Side-chain replacements in a minibinder against an actinomycete 2OG-Fe dioxygenase

The target was this 2OG-Fe dioxygenase sequence from Actinomycetes: MPLGSEGFVIIDLPDVSADILPSYDDCPVDEYMGNGTRFKRFSQYRLSPQGEHAWSFDRLAHRDYTTYKKFNSVGGGIRRVYEPIKVDFTPLIEAGIRELGLDRSEDWQINVHQNRTRADGGKPGPLTPEGVHHDGHEFVMIAILDKVNVAGGTTRLWRSGADAPFWSGTLEPGQAVLLDDRALAHDVTDVLSGDGGPGHRDIVIIAFSRWAEKWYGEEHDAAALSDDENTDDNAAENTDADAK

The starting design was a 65-residue minibinder: HRLSRRQRREARQLIRQIRVLFEIIIYKIDNHDGGGDPERFRRILRQFIRRFIDKVEALIEVLRQ

Co-folded model of the target and the binder:
């Protein structure tokens, strides 16, 4: 059983290539989920078993990000157009694979979210606007790559149905949490400026789902977008929200 | 009649989501730079306004139960 009885683990990350940290300066503003404090790129992979121990990594053709309203009641069901990632996060995916010991009888679908959150003065950077949630994947890895003049950004973990988190931790650069997303809900507290001046927190979120669960492609997008309402804002023709 | 503990918890979660959606909507209105595609801006804004309305309606329903 990956992640044992607690359902999560904290790991140390391998060193990243020199182009990764500067690449966060180029991330476009998140036009959907942020109040101007979030910057994001998004890319997807298929992992296939290769020989006895290795995996092949196929970067998938770029698609808009979609997820279901039941996993993100704020942003689910909205087609989010993000730019693709320009740097290579596969060494971090590999670190996650090694820790999780992914089932080699199946291919896996991977989402990679490259996120910067800024904070300054009285303007915090919200990290989980939807609150305590599951992402809907089998495993999630949240890797901290850099923090400059920030506080907060504390990960909290919840057992199903619990009124309070059972674990709370503020991860530092070079650390990641891996969690069983089926078993645990999570949130992250706001990012705050450390001294009132500009600051930022740079992360990558890696989500692991079995390929057969179909988290990639036209069928997935159609299902995710029809989960709540059919609007012309996702599909050029429909004009209005449905009645309740 | 008093709200149940479950109703209170659900209402507070919805109120938090409503506040976050409201802040996202305000930011989009205040910080639209006029560059880019105005129709895309309006589509995104309408999607978030609709989600805000849905959350308000859900809150009303929790309070009706």
């Amino acid at each position: 059983m990956p992640l044992g009885s607690e359902g999560f683990v904290i790991i140390d990350l391998p060193d990243v290539s020199a182009d990764i940290l500067p690449s966060y300066d180029d991330c476009p503003v998140d036009e959907y989920m942020g109040n101007g404090t979030r910057f994001k790129r998004f890319s997807q992979y298929r992992l296939s078993p290769q020989g006895e121990h290795a995996w092949s990594f196929d970067r998938l053709a770029h698609r808009d990000y979609t997820t279901y309203k039941k996993f993100n009641s704020v942003g689910g069901g909205i087609r989010r157009v993000y730019e693709p990632i320009k740097v290579d996060f596969t060494p971090l995916i590999e670190a996650g694979i090694r820790e999780l010991g992914l089932d080699r009888s199946e291919d896996w679908q991977i989402n990679v979210h490259q996120n910067r959150t800024r904070a300054d003065g009285g303007k915090p950077g919200p990290l989980t606007p939807e609150g305590v949630h599951h992402d809907g994947h089998e495993f999630v890895m949240i890797a901290i790559l850099d923090k400059v003049n920030v506080a907060g950004g504390t990960t909290r973990l919840w057992r199903s149905g619990a009124d309070a988190p059972f674990w709370s931790g503020t991860l530092e650069p070079g650390q990641a949490v891996l969690l069983d997303d089926r078993a645990l809900a999570h949130d992250v507290t706001d990012v705050l400026s450390g001294d009132g001046g500009p600051g930022h927190r740079d992360i990558v979120i890696i989500a692991f789902s079995r390929w057969a669960e179909k988290w990639y492609g036209e069928e997935h997008d159609a299902a995710a977008l029809s989960d709540d309402e059919n609007t012309d804002d996702n599909a050029a023709e429909n004009t209005d929200a449905d009645a309740k | 009649h008093r709200l149940s503990r479950r109703q209170r918890r659900e209402a507070r979660q919805l109120i938090r989501q409503i506040r976050v959606l409201f802040e996202i909507i305000i930011y989009k209105i205040d910080n639209h730079d006029g560059g880019g595609d105005p129709e895309r801006f309006r589509r995104i804004l309408r999607q978030f306004i609709r989600r805000f309305i849905d959350k308000v309606e859900a809150l009303i329903e929790v309070l009706r139960q």

The site lay in the target's loops. Binder helix 1 ran past target Pro129, Val74 and Asn35, while helix 2 met target Glu31, Tyr32 and the stretch from Lys69 to Ile78. Every structure and outcome described here was computed rather than measured.

The first candidate carried Lys28Asn and Arg43Asp. Binder Lys28 had hydrogen-bonded to the backbone of target Glu31, and Arg43 had rested against target Asp233. The pair was computed to be favorable and became the current lead. Asn28 kept the backbone bond, Asp43 made no lasting contact, and binder Arg40 gained a bond to the backbone of target Val81. A short amide evidently sufficed at position 28, although neither replacement could be credited alone.

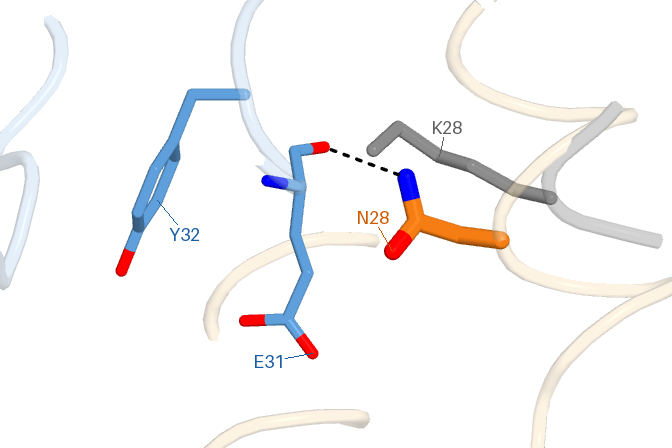
Lys28Asn, with the old side chain in gray, the new one in orange, and target Glu31 and Tyr32 in blue. The close-ups each come from a single predicted structure, whose polar contacts are dashed; some don't hold up in repeat predictions, and the text doesn't count them.

Tyr27His and Arg40Tyr came next. Binder Tyr27 had lain against target Asn35 and Gly36, while Arg40 had formed a salt bridge with target Glu31, touched Tyr32 and bonded to Val81. This candidate was computed to be strongly unfavorable. In a shifted pose, His27 hydrogen-bonded to target Glu31 and Tyr40 to target Tyr32. These bonds probably could not make up for the lost charge pair and backbone bond.

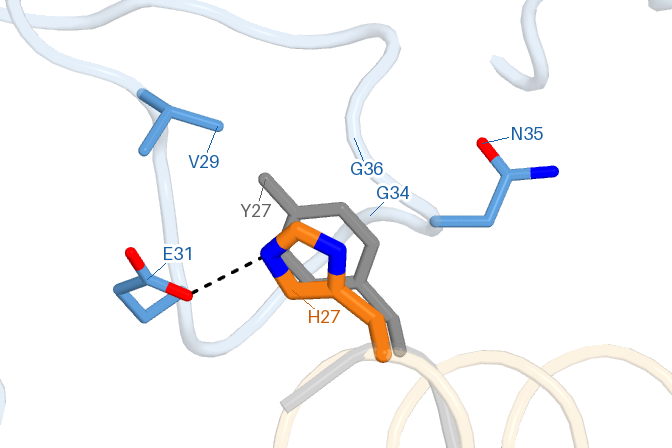
Tyr27His beside target Glu31, Asn35 and Gly36.

Val20Thr altered a binder residue that touched target Val74 and Pro129, and its partner, Asn31Arg, altered one with no steady contact. The computed effect was unfavorable. Binder Arg31 formed a salt bridge with target Glu31, but Thr20 kept only Pro129, and binder Gln47 lost its hold on target Arg79. The added charge pair apparently did not offset these losses.

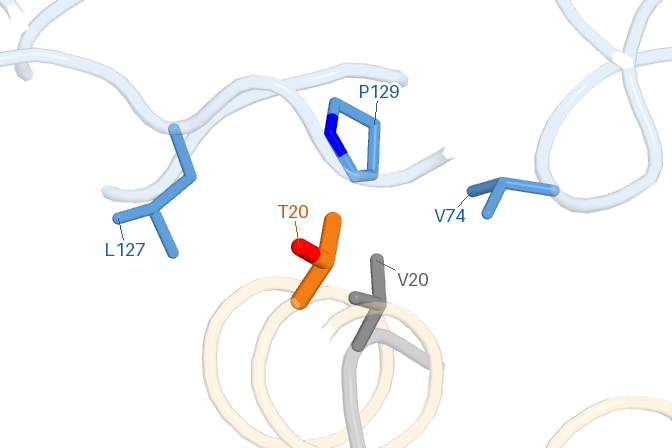
Val20Thr near target Val74, Leu127 and Pro129.

Another candidate combined Arg16Ser with Val20Ser. Binder Arg16 had only grazed target residues Pro129 to Gly131, close to where Val20 met target Val74 and Pro129. The two serines were computed to be unfavorable. Ser16 made no steady contact, and Ser20 bonded to the Pro129 backbone but left Val74. As with threonine, losing the nonpolar contact with Val74 may have contributed.

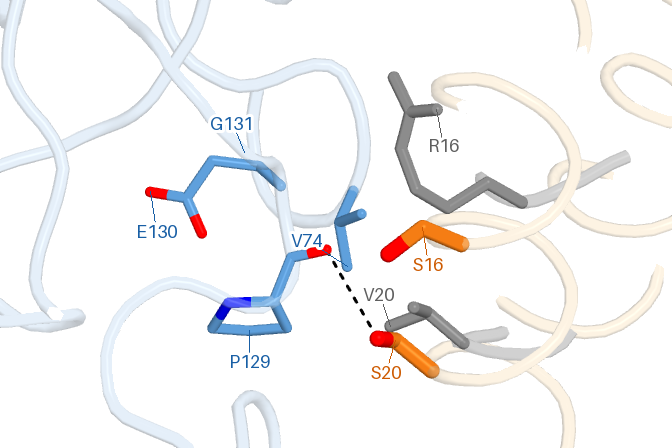
Val20Ser and Arg16Ser with target Val74, Pro129, Glu130 and Gly131.

Arg16Ala shortened the same lightly engaged arginine and came with Gln47Glu. Binder Gln47 had lain against target Ile78 and Arg79 and hydrogen-bonded to the Arg79 backbone. Relative to the current lead, the pair was computed to be unfavorable. Ala16 had no stable partner, and Glu47 retained only Ile78. Glutamate resembles glutamine in shape but lacks its hydrogen-bond donor, which could explain the missing bond.

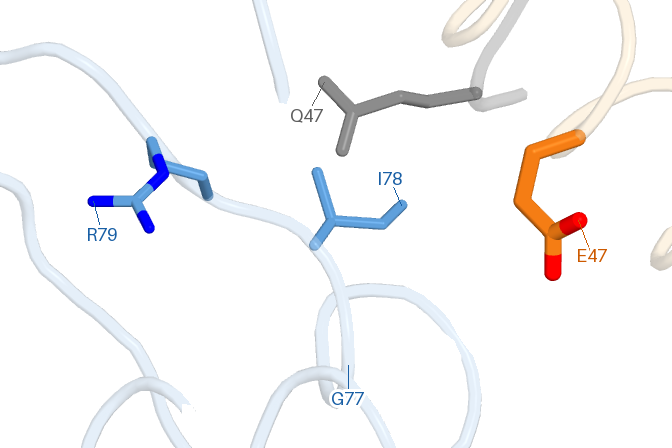
Gln47Glu beside target Gly77, Ile78 and Arg79.

Tyr27Thr, Ile44Trp, Gln47Asp and Lys55Thr were then made together. Besides the contacts of binder Tyr27 and Gln47, they involved Ile44, which sat against target Glu31 and Tyr32, and Lys55, which bonded to the backbone of target Ser73. The set was computed to be highly unfavorable, and the binder could not be placed reliably. Crowding by tryptophan or the reduced reach of the other side chains might have been responsible.

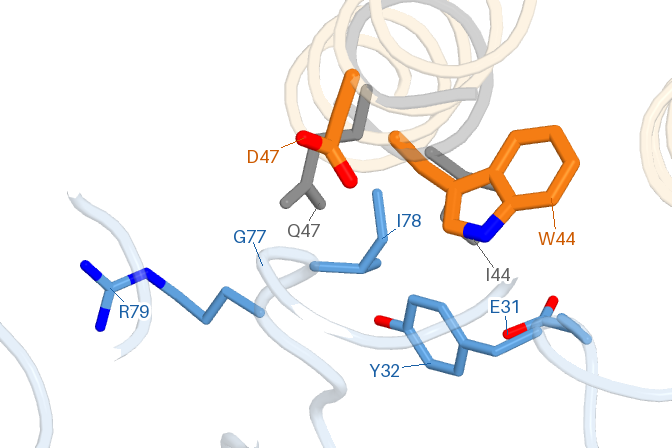
Gln47Asp and Ile44Trp laid onto the earlier pose, with target Glu31, Tyr32, Ile78 and Arg79.

The next candidate carried Gln17Arg, Val20Ala, Arg40Ile and Phe48Glu. Binder Gln17 had bonded to target Ser73, Val20 had met target Val74 and Pro129, Arg40 had paired with target Glu31, and Phe48 had rested on target Tyr32 and Ile78. The computed outcome was very unfavorable, with no dependable pose. Putting a carboxylate against a largely nonpolar patch was one plausible cause, and removing the salt bridge was another.

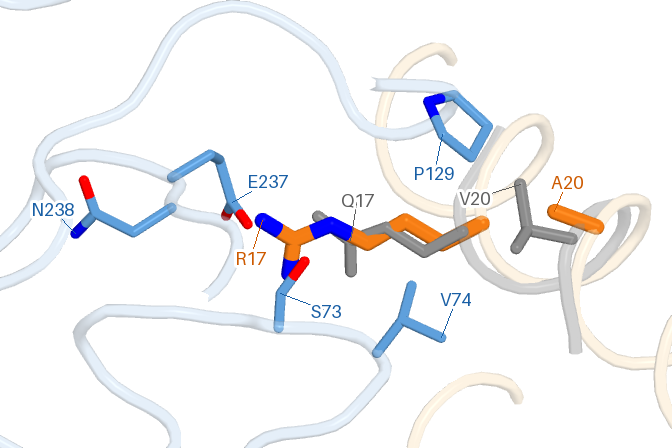
Gln17Arg and Val20Ala laid onto the earlier pose, near target Ser73, Val74 and Pro129.

Leu21Trp enlarged the binder leucine that touched target Val74, while Tyr27Thr removed the ring lying on target Asn35 and Gly36. Together they were computed to be strongly unfavorable. No clear binding arrangement emerged, so contacts could not explain the result. A flat ring can cover the exposed backbone around a glycine as threonine cannot, but the bulk of tryptophan may have mattered as much.

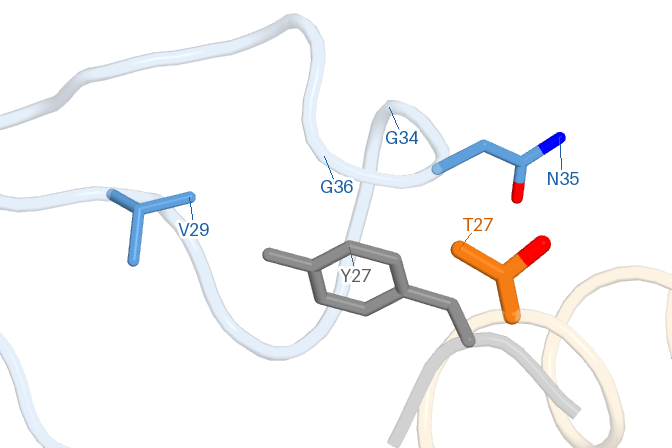
Tyr27Thr with target Val29, Gly34, Asn35 and Gly36.

Asn28Asp and Arg40Val changed two binder residues that held target Glu31, one by its backbone and the other by its charge. This pair was computed to be unfavorable by a wide margin. Asp28 hardly reached Glu31, and Val40 had no steady contact. Bringing a negative charge near the glutamate while removing its positive partner probably made a poor electrostatic match.

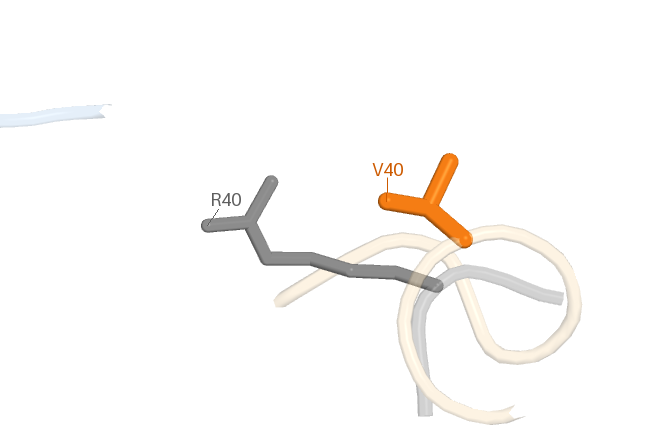
Arg40Val, with the old binder laid onto the new pose.

Arg40Ala was paired with Lys55Leu. The binder's arginine had engaged target Glu31, Tyr32 and Val81, and its lysine the backbone of target Ser73. These replacements were computed to be highly unfavorable. Ala40 lost steady contact, and Leu55 merely brushed Ser73. Neither new side chain could donate a hydrogen bond, so helix 2 likely lost anchors at widely separated points.

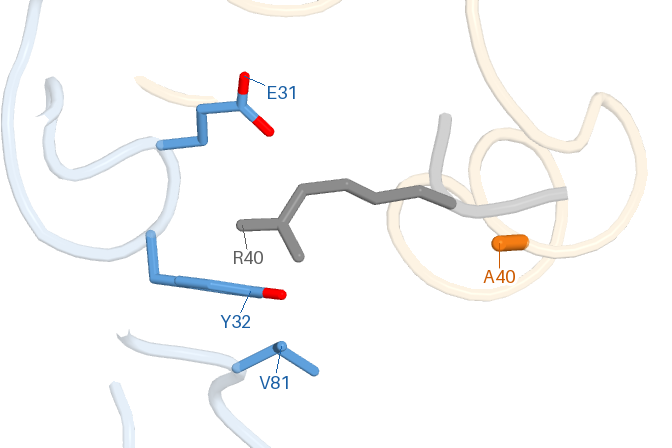
Arg40Ala with target Glu31, Tyr32 and Val81.

Arg40Leu and Gln47Ile replaced the binder side chains that bonded to the target backbone at Val81 and Arg79. The candidate was computed to be unfavorable. Leu40 only skimmed Val81, and Ile47 touched target Ile78 alone. Nonpolar bulk seemed a poor substitute for the salt bridge and backbone bonds.

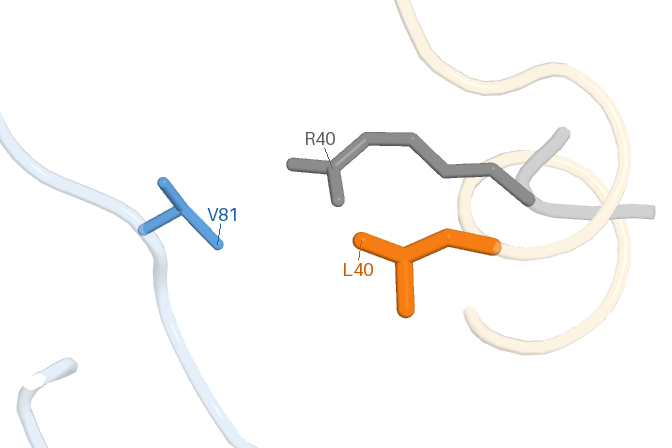
Arg40Leu near target Val81, with the old binder laid onto the new pose.

On helix 1, Gln17Gly removed the side chain bonded to target Ser73, and Val20Gln lengthened the one against target Val74 and Pro129. The combination was computed to be favorable and became the current lead. The pose shifted, leaving Gly17 in faint contact with Val74 and Gln20 resting against it. Binder Glu10, Gln13 and Ile24 gained contacts with target Thr231, Glu237 and Gly34, respectively. Unlike threonine and serine, glutamine preserved the Val74 contact, though the benefit may have come from the repositioning as a whole.

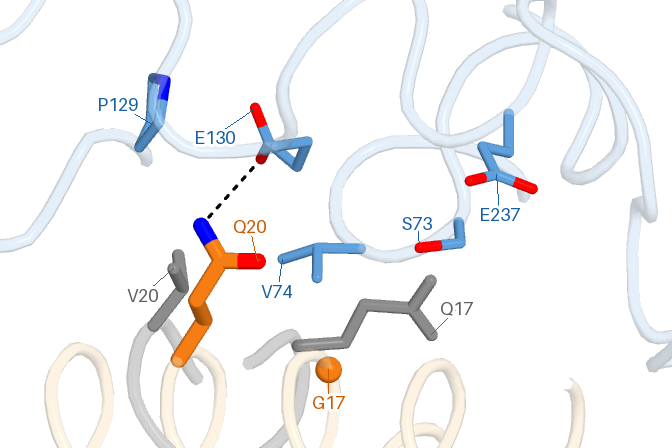
Val20Gln and Gln17Gly with target Ser73, Val74, Pro129 and Glu237.

That design then received Gln13His, Gly17Asn, Leu21Val and Arg40Lys. Binder Gln13 had touched target Glu237, Gly17 and Leu21 had faced target Val74, and Arg40 had held target Glu31 and Val81. Computed to be favorable, all four replacements passed into the current lead. The pose moved again, and His13 lightly touched target Ser73 and Asp233. Asn17 bonded to Ser73 and joined Val21 against Val74. Lys40 kept the salt bridge and backbone bond while lying against target Tyr32 and Val81. Lysine thus appeared able to do arginine's job, and the restored Ser73 bond may have helped, but the contributions could not be separated.

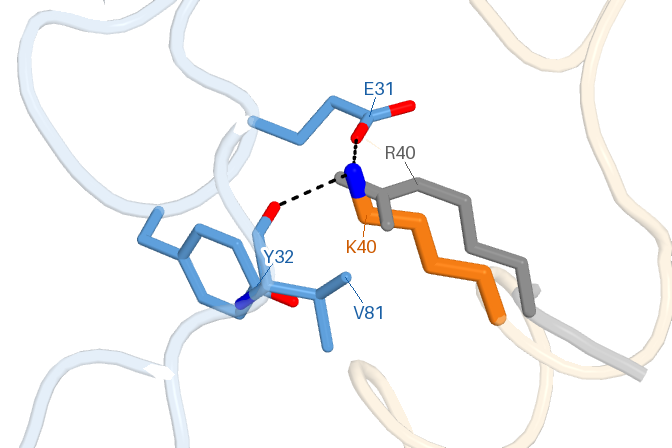
Arg40Lys with target Glu31, Tyr32 and Val81.

Arg16Ile and Asn28Ala followed. Binder Arg16 now had no steady contact, whereas Asn28 still bonded to the backbone of target Glu31. The computed result was unfavorable. Neither new residue engaged the target, and binder Lys40 no longer packed against target Val81. Loss of the Asn28 bond was the simplest explanation, though an effect of Ile16 could not be excluded.

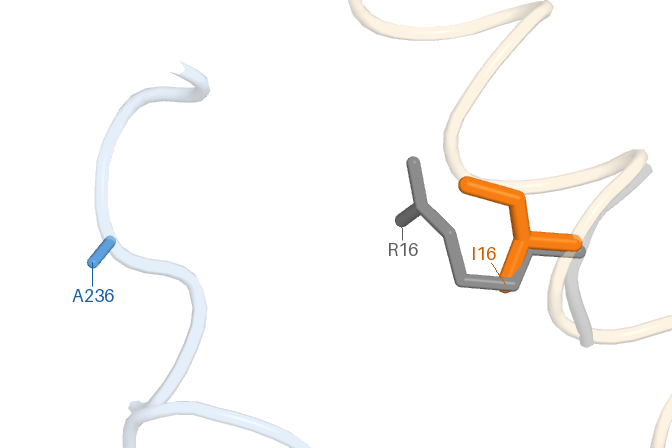
Arg16Ile near target Ala236.

Lys40Leu and Gln47Tyr exchanged the binder lysine paired with target Glu31 and the glutamine bonded to target Arg79. They were computed to be strongly unfavorable, and no trustworthy pose was found. Leucine could not supply the charge, and tyrosine probably fitted poorly where the amide had been.

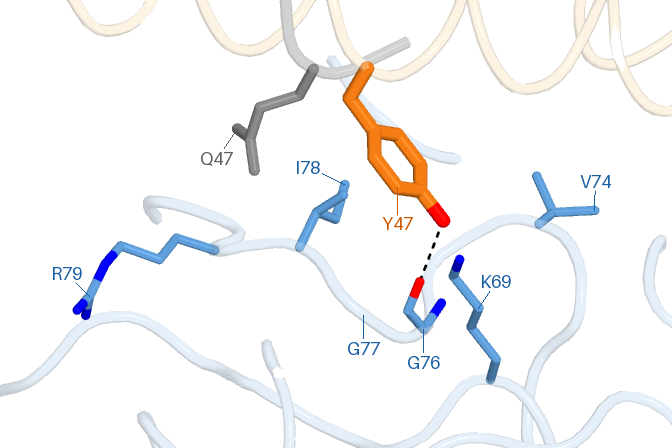
Gln47Tyr with target Lys69, Val74, Ile78 and Arg79.

The best design therefore carried Gln13His, Gln17Asn, Val20Gln, Leu21Val, Lys28Asn, Arg40Lys and Arg43Asp. It was computed to be far more favorable than the start, with a confidently predicted interface.

Its sequence was: HRLSRRQRREARHLIRNIRQVFEIIIYNIDNHDGGGDPEKFRDILRQFIRRFIDKVEALIEVLRQ

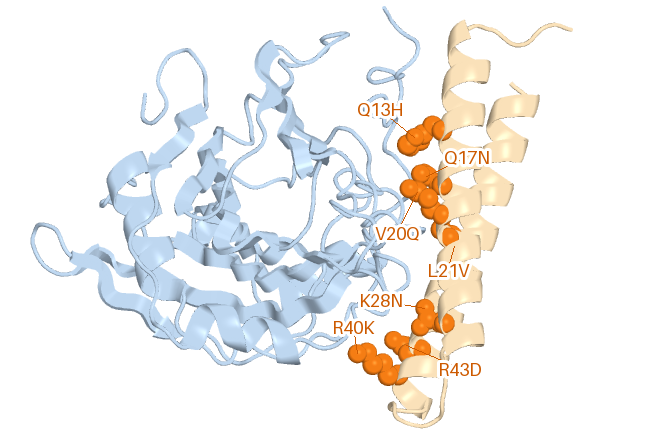
The final complex, with the target in pale blue, the binder in pale orange, and side chains that differ from the start as orange spheres.

On binder helix 2, the predictions favored a long, positive side chain at position 40, able to pair with target Glu31 and bond to the Val81 backbone, and glutamine at 47 for the backbone of target Arg79. Nonpolar Ile44 and Phe48 together covered target Tyr32 and Ile78. Binder Arg51, which was never varied, bonded to the target backbone at Ser73, Val74 and Gly76, while Lys55 reached target Ser73 and Glu229.

On helix 1, they favored tyrosine at 27 against target Asn35 and Gly36, and a hydrogen-bond donor at 28 for the backbone of target Glu31. Binder Asn17, Gln20 and Val21 gathered around target Val74. Because replacements always came in groups, the features to avoid were inferred from the candidates computed to be unfavorable: an uncharged residue at 40, loss of Tyr27 or Gln47, small polar side chains at 20, and acidic ones at 28, 47 or 48.